Antibody mutations against the cysteine-rich VLP of Lachnobacterium bovis

Target sequence: METKEETRYCRQCLLMDQAREGREKLDKYLSIIKKQDKTDEREYLRRLDLCRKCEKLVDATCSSCGCYVEFRAAVKHGKCPNNIW

Starting antibody Fv, with heavy chain (HC) and light chain (LC) each numbered sequentially: VH: DVQLVESGGGLVQPGGSRKLSCAASGFTFSNYAMHWVRQAPEKGLEWVAYILQLLGATYYADTVKGRFTISRDNPKNTLFLQMTSLRSEDTAMYYCAREPGFNSRGGYALVVWGAGTTVTVSS VL: DIQLTQSPASLAVSLGQRVTISCRASESLDYNGVNYLQWYQQKPGQPPKLLIYAASKLASGVPARFSGSGSGTDFSLNIHPVEEDDIAMYFCQQGHERPLTFGGGTKLEIK

A model of the two together, with the target as the first chain:
């Protein structure tokens, strides 16, 4: 059965798949995140430190949602699907 | 074959600048956080900086913050360290190093190391 | 910053003996039961080589005569039996938090 969280993560995963295709596409999708919606640097690094220690990390992505942790952690009001942050 | 090869070292005057390069091969470079670590002659190891895989967030040791800039060019599989305002204390062998990539809970373990390049800061 | 204190600074042992190198951290390296402490070997003229990660896990290709133990703030690297190839510097490193820090190193020699 589908959940709200799964639907939201599908959109994030699409953005992340496109980011793998090159730097130019990455820059485009970073511009979609408004400055006020970006996580500040201190919190961003804190979130990534926790992801670095997480058993769900596979090839820079979270295995719970398949999204790149760098992108997921960069959204200010984002939440870890495993409640680690 | 997984390999990291540093270059760009040499003799530099105090206050000078130097840019180090680290060429990566044998793995998908853009999947890994990368580090610089240095070792002064007959001394211990000192971590210098890291840069993340895709978005390029960086972190620096206090001893180099404001003077050194770590960067990467993922299409060219190359890591850089731009050093400025060099001091005699910066004299060291500089290594680039790679974190574990796949499903690793090593924290900041450094799995792959280059052979290093020497920077000597002397009058 | 987390400081790592290694002891001894140097030692010399006979082939076949057991060596224990200590690393003490100024703060706990434990996160959810995993201790983020690495051990590296550095032979003369070579870069460091990872031996042990997460305090006790053997890196790929490292002989079983190397082992790591400890938790919290106190960690040890054991080598048994010591072989000629083990002449090197040994460093501990914490990967628990930024900035990464290394111990001062231990020089191992064969008598």

All structures and binding outcomes here are computed predictions, not measurements.

1. What does HC Gly56Tyr + Ala57Trp do to the starting design, the first running best? Result: The variant scores level with it and is not kept. HC Trp57 adds target Glu41 to alanine's contact with target Tyr44, while HC Tyr56 finds no lasting partner. The binder shifts and loses backbone hydrogen bonds from HC Leu54 and Leu55 to target Glu70, perhaps offsetting the added packing.

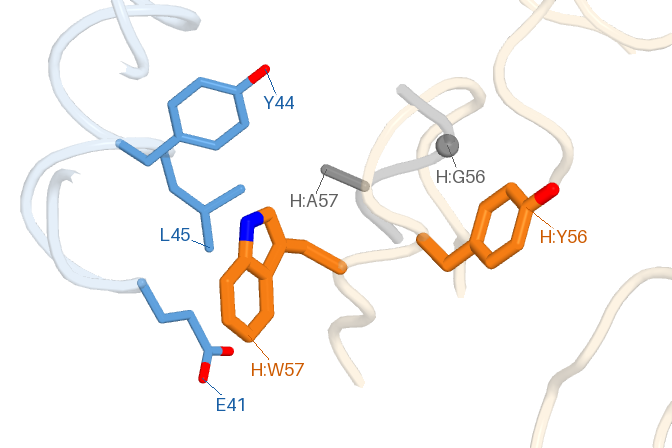
HC Ala57Trp and Gly56Tyr near target Glu41, Tyr44 and Leu45, with old side chains gray, new ones orange and target residues blue. In every panel, a dashed line is a polar contact in that particular model; the text counts only contacts that most of the models share.

2. How does HC Phe102Arg + LC His96Gln fare? Result: It ties with the running best, which stays. HC Phe102, in CDR-H3, only grazes target Val58 and Asp59, whereas arginine forms a salt bridge with Asp59. LC Gln96 keeps the backbone hydrogen bond to target Lys53 and adds another bond to it. Such polar gains may barely repay the cost of shedding water.

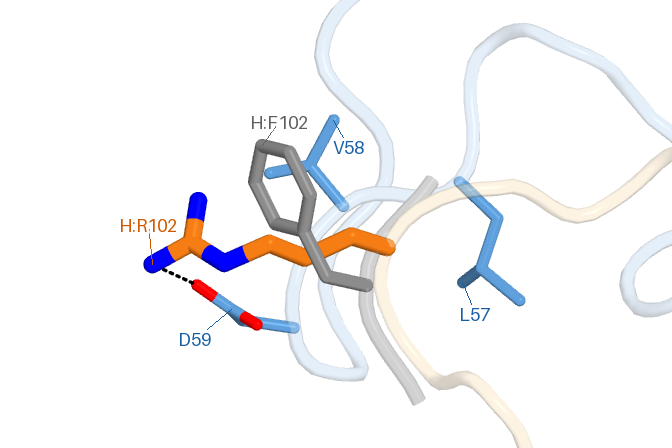
HC Phe102Arg beside target Leu57, Val58 and Asp59.

3. What follows from HC Leu54Val + LC Tyr36Lys? Result: The pair scores below the running best and is dropped. No reliable binding geometry emerges. HC Leu54 had touched target Tyr68 and bonded through its backbone to target Glu70, and LC Tyr36 had rested against target Lys53. Valine has less reach and the new lysine could repel the target's, so either may be responsible.

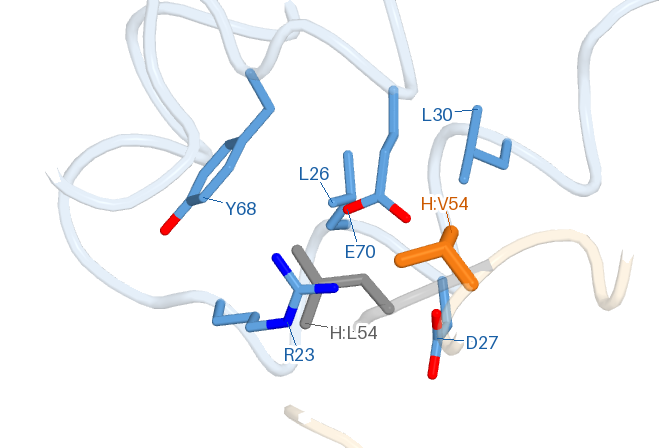
HC Leu54Val with target Leu26, Leu30, Tyr68 and Glu70.

4. What about HC Leu55Glu + Phe102Gln? Result: This variant scores below the running best, and its placement is uncertain. HC Leu55, in CDR-H2, had nestled against target Leu26, Leu30, Glu70 and Phe71. A carboxylate would suit neither those hydrophobic groups nor the neighbouring acid. That seems a likelier cause than losing the light contacts of HC Phe102, though the mutations are not separated.

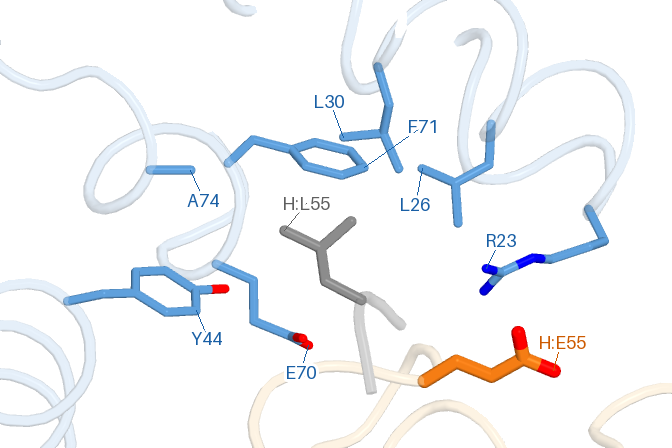
HC Leu55Glu near target Leu26, Leu30, Glu70 and Phe71, with the variant laid onto the earlier design's pose.

5. How does HC Tyr50Arg compare? Result: It scores below the running best, with no dependable docking. The tyrosine only brushes target Leu45, Asp49 and Arg52, so little direct contact is at stake. Arginine might crowd target Arg52 with a like charge, or the ring may be needed to support the binder's loops.

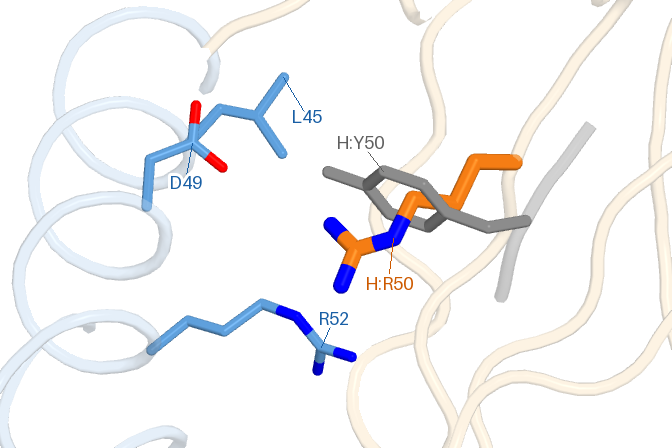
HC Tyr50Arg facing target Leu45, Asp49 and Arg52.

6. What happens with HC Glu99Gly + LC Tyr31Ile? Result: The variant scores below the running best, and the start remains in place. The complex cannot be modelled with confidence. Glycine cannot reproduce the salt bridge from HC Glu99 to target Arg52, and isoleucine lacks the broad ring that LC Tyr31 laid against target Leu50 and Lys53. Either loss could matter.

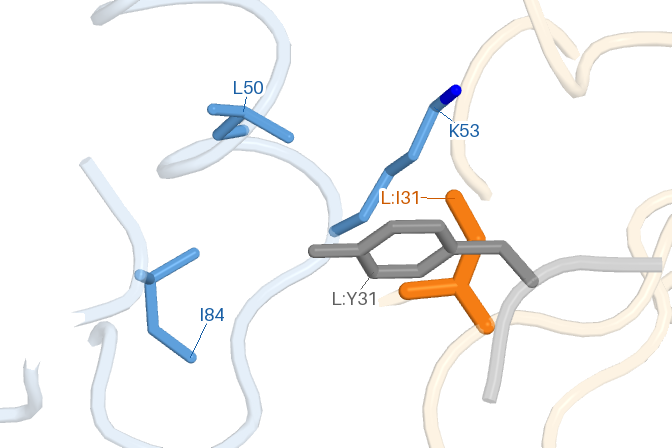
LC Tyr31Ile near target Leu50, Lys53 and Ile84.

7. Where does HC Leu54Asn + Tyr108Ser land? Result: It scores about even with the running best and is not adopted. HC Ser108 gives up tyrosine's hydrogen bonds to target Asp49 and Arg52. In a shifted pose, HC Asn54 bonds to target Glu70 and touches target Leu30 and Tyr44, while HC Tyr50 and Leu52 reach target Leu45. These gains may balance the losses.

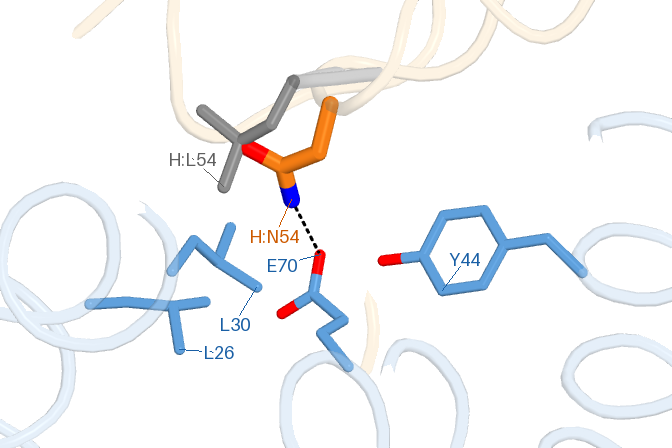
HC Leu54Asn with target Leu30, Tyr44 and Glu70, the old binder laid onto the new pose.

8. What is the effect of HC Thr58Ser? Result: It scores far above the start and becomes the running best. Threonine had only skimmed target Glu41 and Leu45, but serine makes a backbone hydrogen bond to Glu41. The binder repositions, giving up the backbone bonds to target Glu70 as HC Asn31 bonds to target Arg23 and HC Leu52 meets target Tyr44. Removing one methyl group plausibly lets CDR-H2 settle into a better fit.

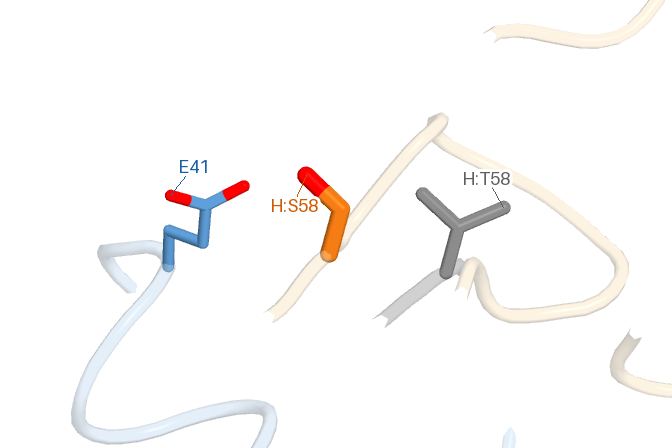
HC Thr58Ser beside target Glu41.

9. With HC Ser58 in place, what does HC Asn103Thr + Arg105Leu bring? Result: The variant scores above the running best and replaces it. The contacts do not explain why. HC Thr103, like asparagine, stays on the fringe of target Asp59 and Ala60. HC Leu105 actually loses arginine's hydrogen bond to the target Lys53 backbone and its packing against target Cys54 and Glu55.

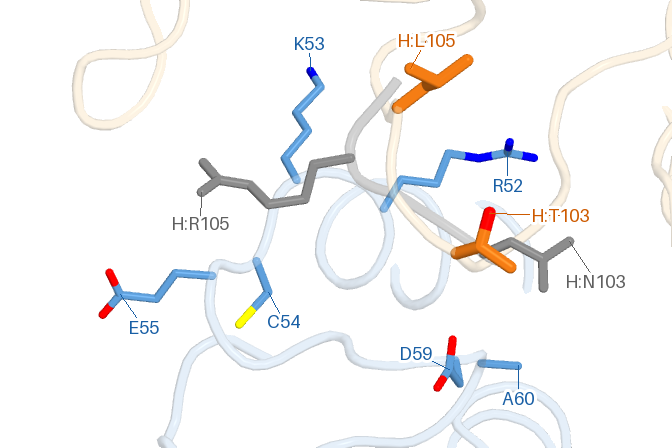
HC Arg105Leu and Asn103Thr near target Lys53, Cys54, Glu55, Asp59 and Ala60.

10. How does HC Tyr108Ile fare on this background? Result: It scores far below the running best and is discarded. Isoleucine still touches target Arg52 but has no hydroxyl to bond with it or with target Asp49. The binder slides, and HC Ser30 and Asn31 let go of target Arg23. Since serine was tolerated in variant 7, the tyrosine's value probably depends on the pose and accompanying mutations.

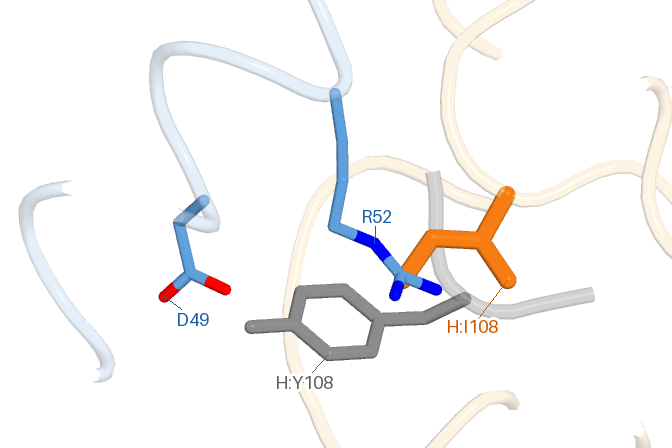
HC Tyr108Ile with target Asp49 and Arg52.

11. What comes of HC Gly106Arg? Result: This mutation scores far below the running best. Glycine sits at the edge of target Arg52, and arginine adds only glancing contacts with target Cys54 and Leu57. The pose moves and the bonds to target Arg23 disappear. Bulk, like charge or the loss of glycine's backbone freedom could each disturb CDR-H3.

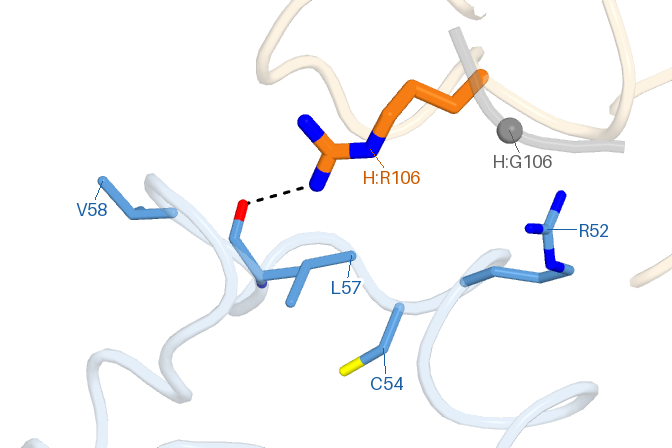
HC Gly106Arg near target Arg52, Cys54 and Leu57.

12. What does HC Asn31Gln + Tyr50Leu do? Result: The pair scores far below the running best and yields no trustworthy placement. HC Asn31 had hydrogen-bonded to target Arg23, and HC Tyr50 had leaned on target Leu45. A longer amide may miss its partner, and leucine may not fill the ring's space, but their shares of the loss are unknown.

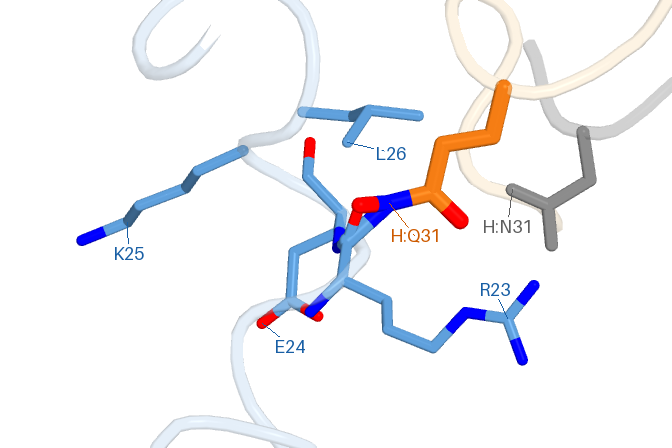
HC Asn31Gln near target Arg23, Glu24, Lys25 and Leu26.

13. What about HC Thr103Trp + Gly106Lys? Result: The variant scores far below the running best. HC Trp103 gains packing against target Leu57, but HC Lys106 holds nothing consistently, and the displaced binder again releases target Arg23. The resemblance to variant 11 suggests that a long, positive side chain is unsuitable at HC position 106, although the tryptophan may contribute.

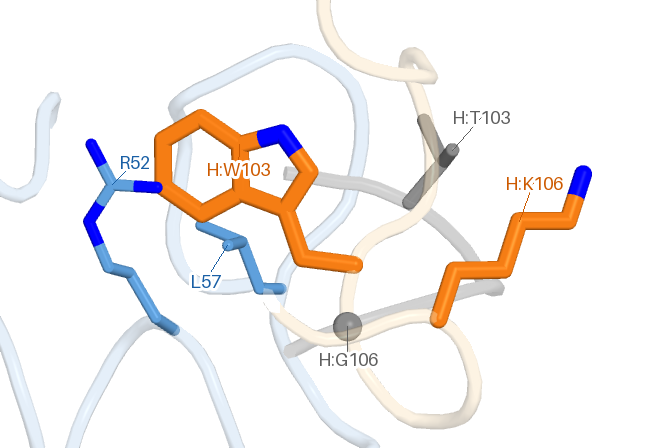
HC Thr103Trp and Gly106Lys with target Arg52 and Leu57, the old binder laid onto the new pose.

14. How does HC Ser58Gly compare? Result: It scores far below the running best, so serine stays. The backbone hydrogen bond to target Glu41 survives, yet HC Ser30 and Asn31 lose target Arg23. That backbone bond alone therefore seems insufficient. Serine may strike a balance, less bulky than threonine and less flexible than glycine.

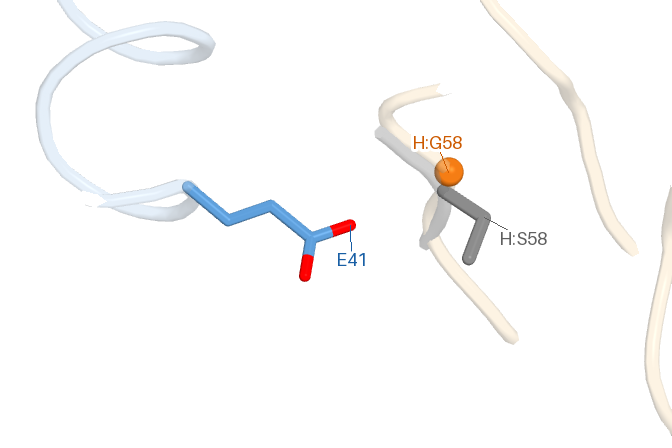
HC Ser58Gly beside target Glu41.

15. What follows from HC Leu52Phe + Ala57Gly? Result: This combination scores far below the running best, with its position on the target unresolved. Both original residues had fitted against target Tyr44 and Leu45, and HC Ala57 also touched target Glu41. Phenylalanine may overfill this helix contact, while glycine removes a packing methyl group and may loosen the loop.

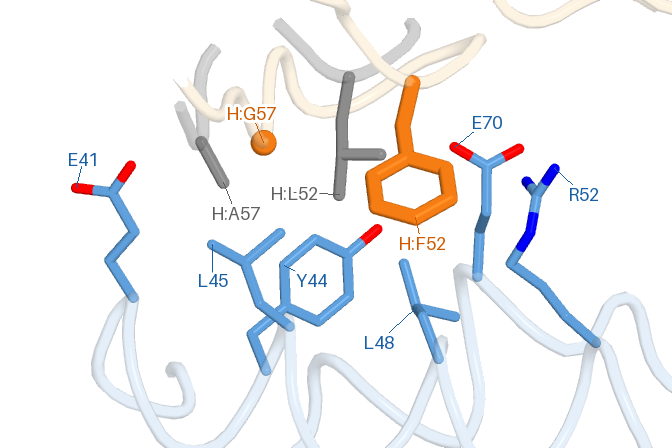
HC Leu52Phe and Ala57Gly with target Glu41, Tyr44 and Leu45.

16. Where does HC Leu52Tyr + Phe102Ile land? Result: It scores far below the running best. In the running best, HC Phe102 sits among target Leu48, Arg52, Leu57, Ala60, Val69 and Glu70, with a backbone-to-backbone hydrogen bond to Ala60. Isoleucine merely grazes target Leu57. As the binder shifts, HC Tyr52 leaves target Tyr44 and Leu45 for Leu48, Arg52 and Glu70. Its new hydrogen bond to target Arg52 apparently cannot make up for the disrupted packing.

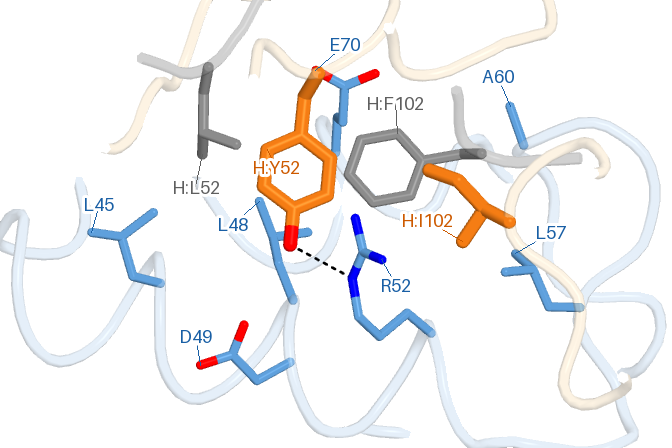
HC Phe102Ile and Leu52Tyr with target Leu45, Leu48, Arg52, Leu57, Ala60 and Glu70.

17. What is the effect of HC Tyr108Lys? Result: It scores below the running best, by less than isoleucine does. Lysine replaces tyrosine's hydrogen bonds with a salt bridge to target Asp49, but brings positive charge close to target Arg52. HC Phe102 also loses its backbone bond to target Ala60. A neutral hydroxyl probably suits this acid and base pair better.

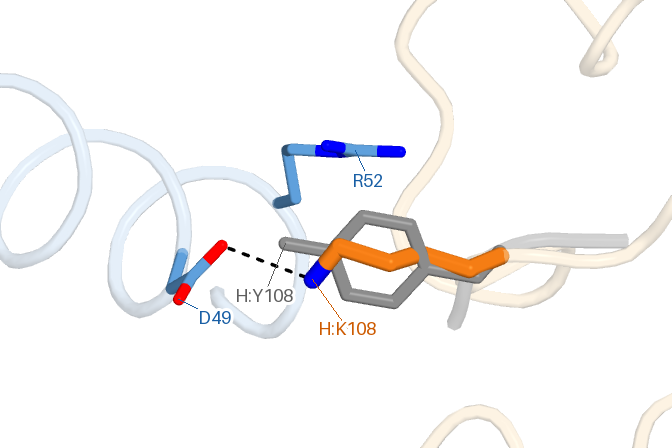
HC Tyr108Lys with target Asp49 and Arg52.

18. How does HC Phe102Trp + LC Glu97Arg fare? Result: The variant scores above the running best and takes its place. HC Trp102 keeps the backbone bond to target Ala60 and all of phenylalanine's packing partners except target Leu57. LC Arg97 has no persistent contact, where glutamate had brushed target Lys53, and HC Tyr108 loses its hydrogen bond to target Arg52. The larger ring may fill the pocket better, but neither mutation can be credited alone.

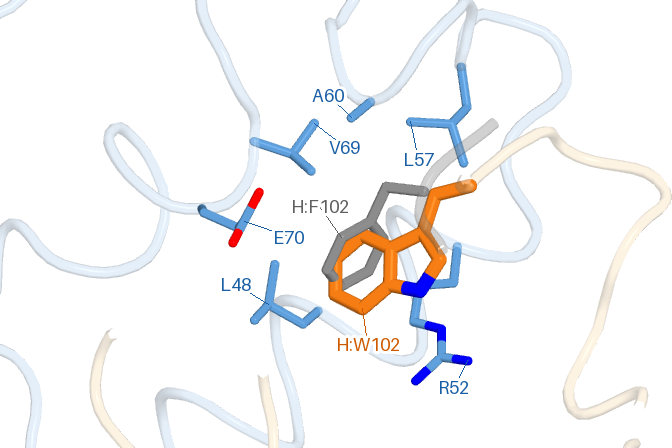
HC Phe102Trp among target Leu48, Arg52, Leu57, Ala60, Val69 and Glu70.

Variant 18 is the best overall, scoring far above the start with a confidently predicted interface. It carries HC Thr58Ser + Phe102Trp + Asn103Thr + Arg105Leu and LC Glu97Arg.

Final sequence: VH: DVQLVESGGGLVQPGGSRKLSCAASGFTFSNYAMHWVRQAPEKGLEWVAYILQLLGASYYADTVKGRFTISRDNPKNTLFLQMTSLRSEDTAMYYCAREPGWTSLGGYALVVWGAGTTVTVSS VL: DIQLTQSPASLAVSLGQRVTISCRASESLDYNGVNYLQWYQQKPGQPPKLLIYAASKLASGVPARFSGSGSGTDFSLNIHPVEEDDIAMYFCQQGHRRPLTFGGGTKLEIK

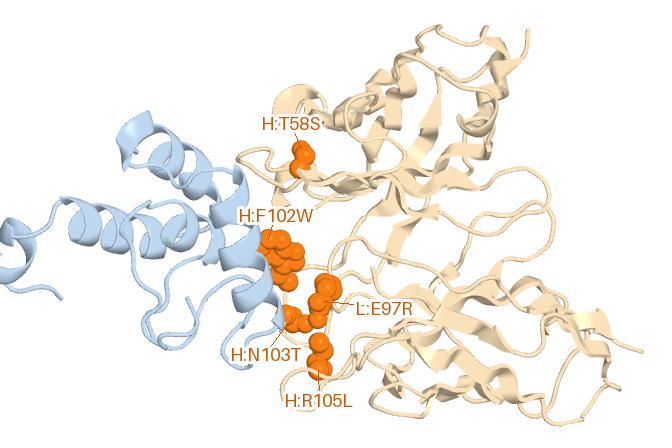
The whole final complex, with the target pale blue, the binder pale orange and side chains that differ from the start as orange spheres.

The predictions favor a close-fitting CDR-H2, with HC Tyr50, Leu52 and Ala57 against the target helix bearing Tyr44 and Leu45, and leucines at HC positions 54 and 55 against target Leu30. Serine at HC position 58 gives the clearest single gain, in a pose where HC Ser30 and Asn31 hold target Arg23. In that pose, a large aromatic at HC position 102 suits the pocket around target Leu48, Ala60 and Val69.

The charged patch calls for matched partners: HC Glu99 for target Arg52, LC Arg98 and the HC Tyr108 hydroxyl for target Asp49, and LC Tyr31 and Tyr36 against target Lys53. The predictions disfavor positive side chains near target Arg52 at HC positions 50, 106 and 108, and glycine at HC position 58. With less certainty, because they come only in pairs of mutations, they also argue against an acid at HC position 55 and aromatics at HC position 52.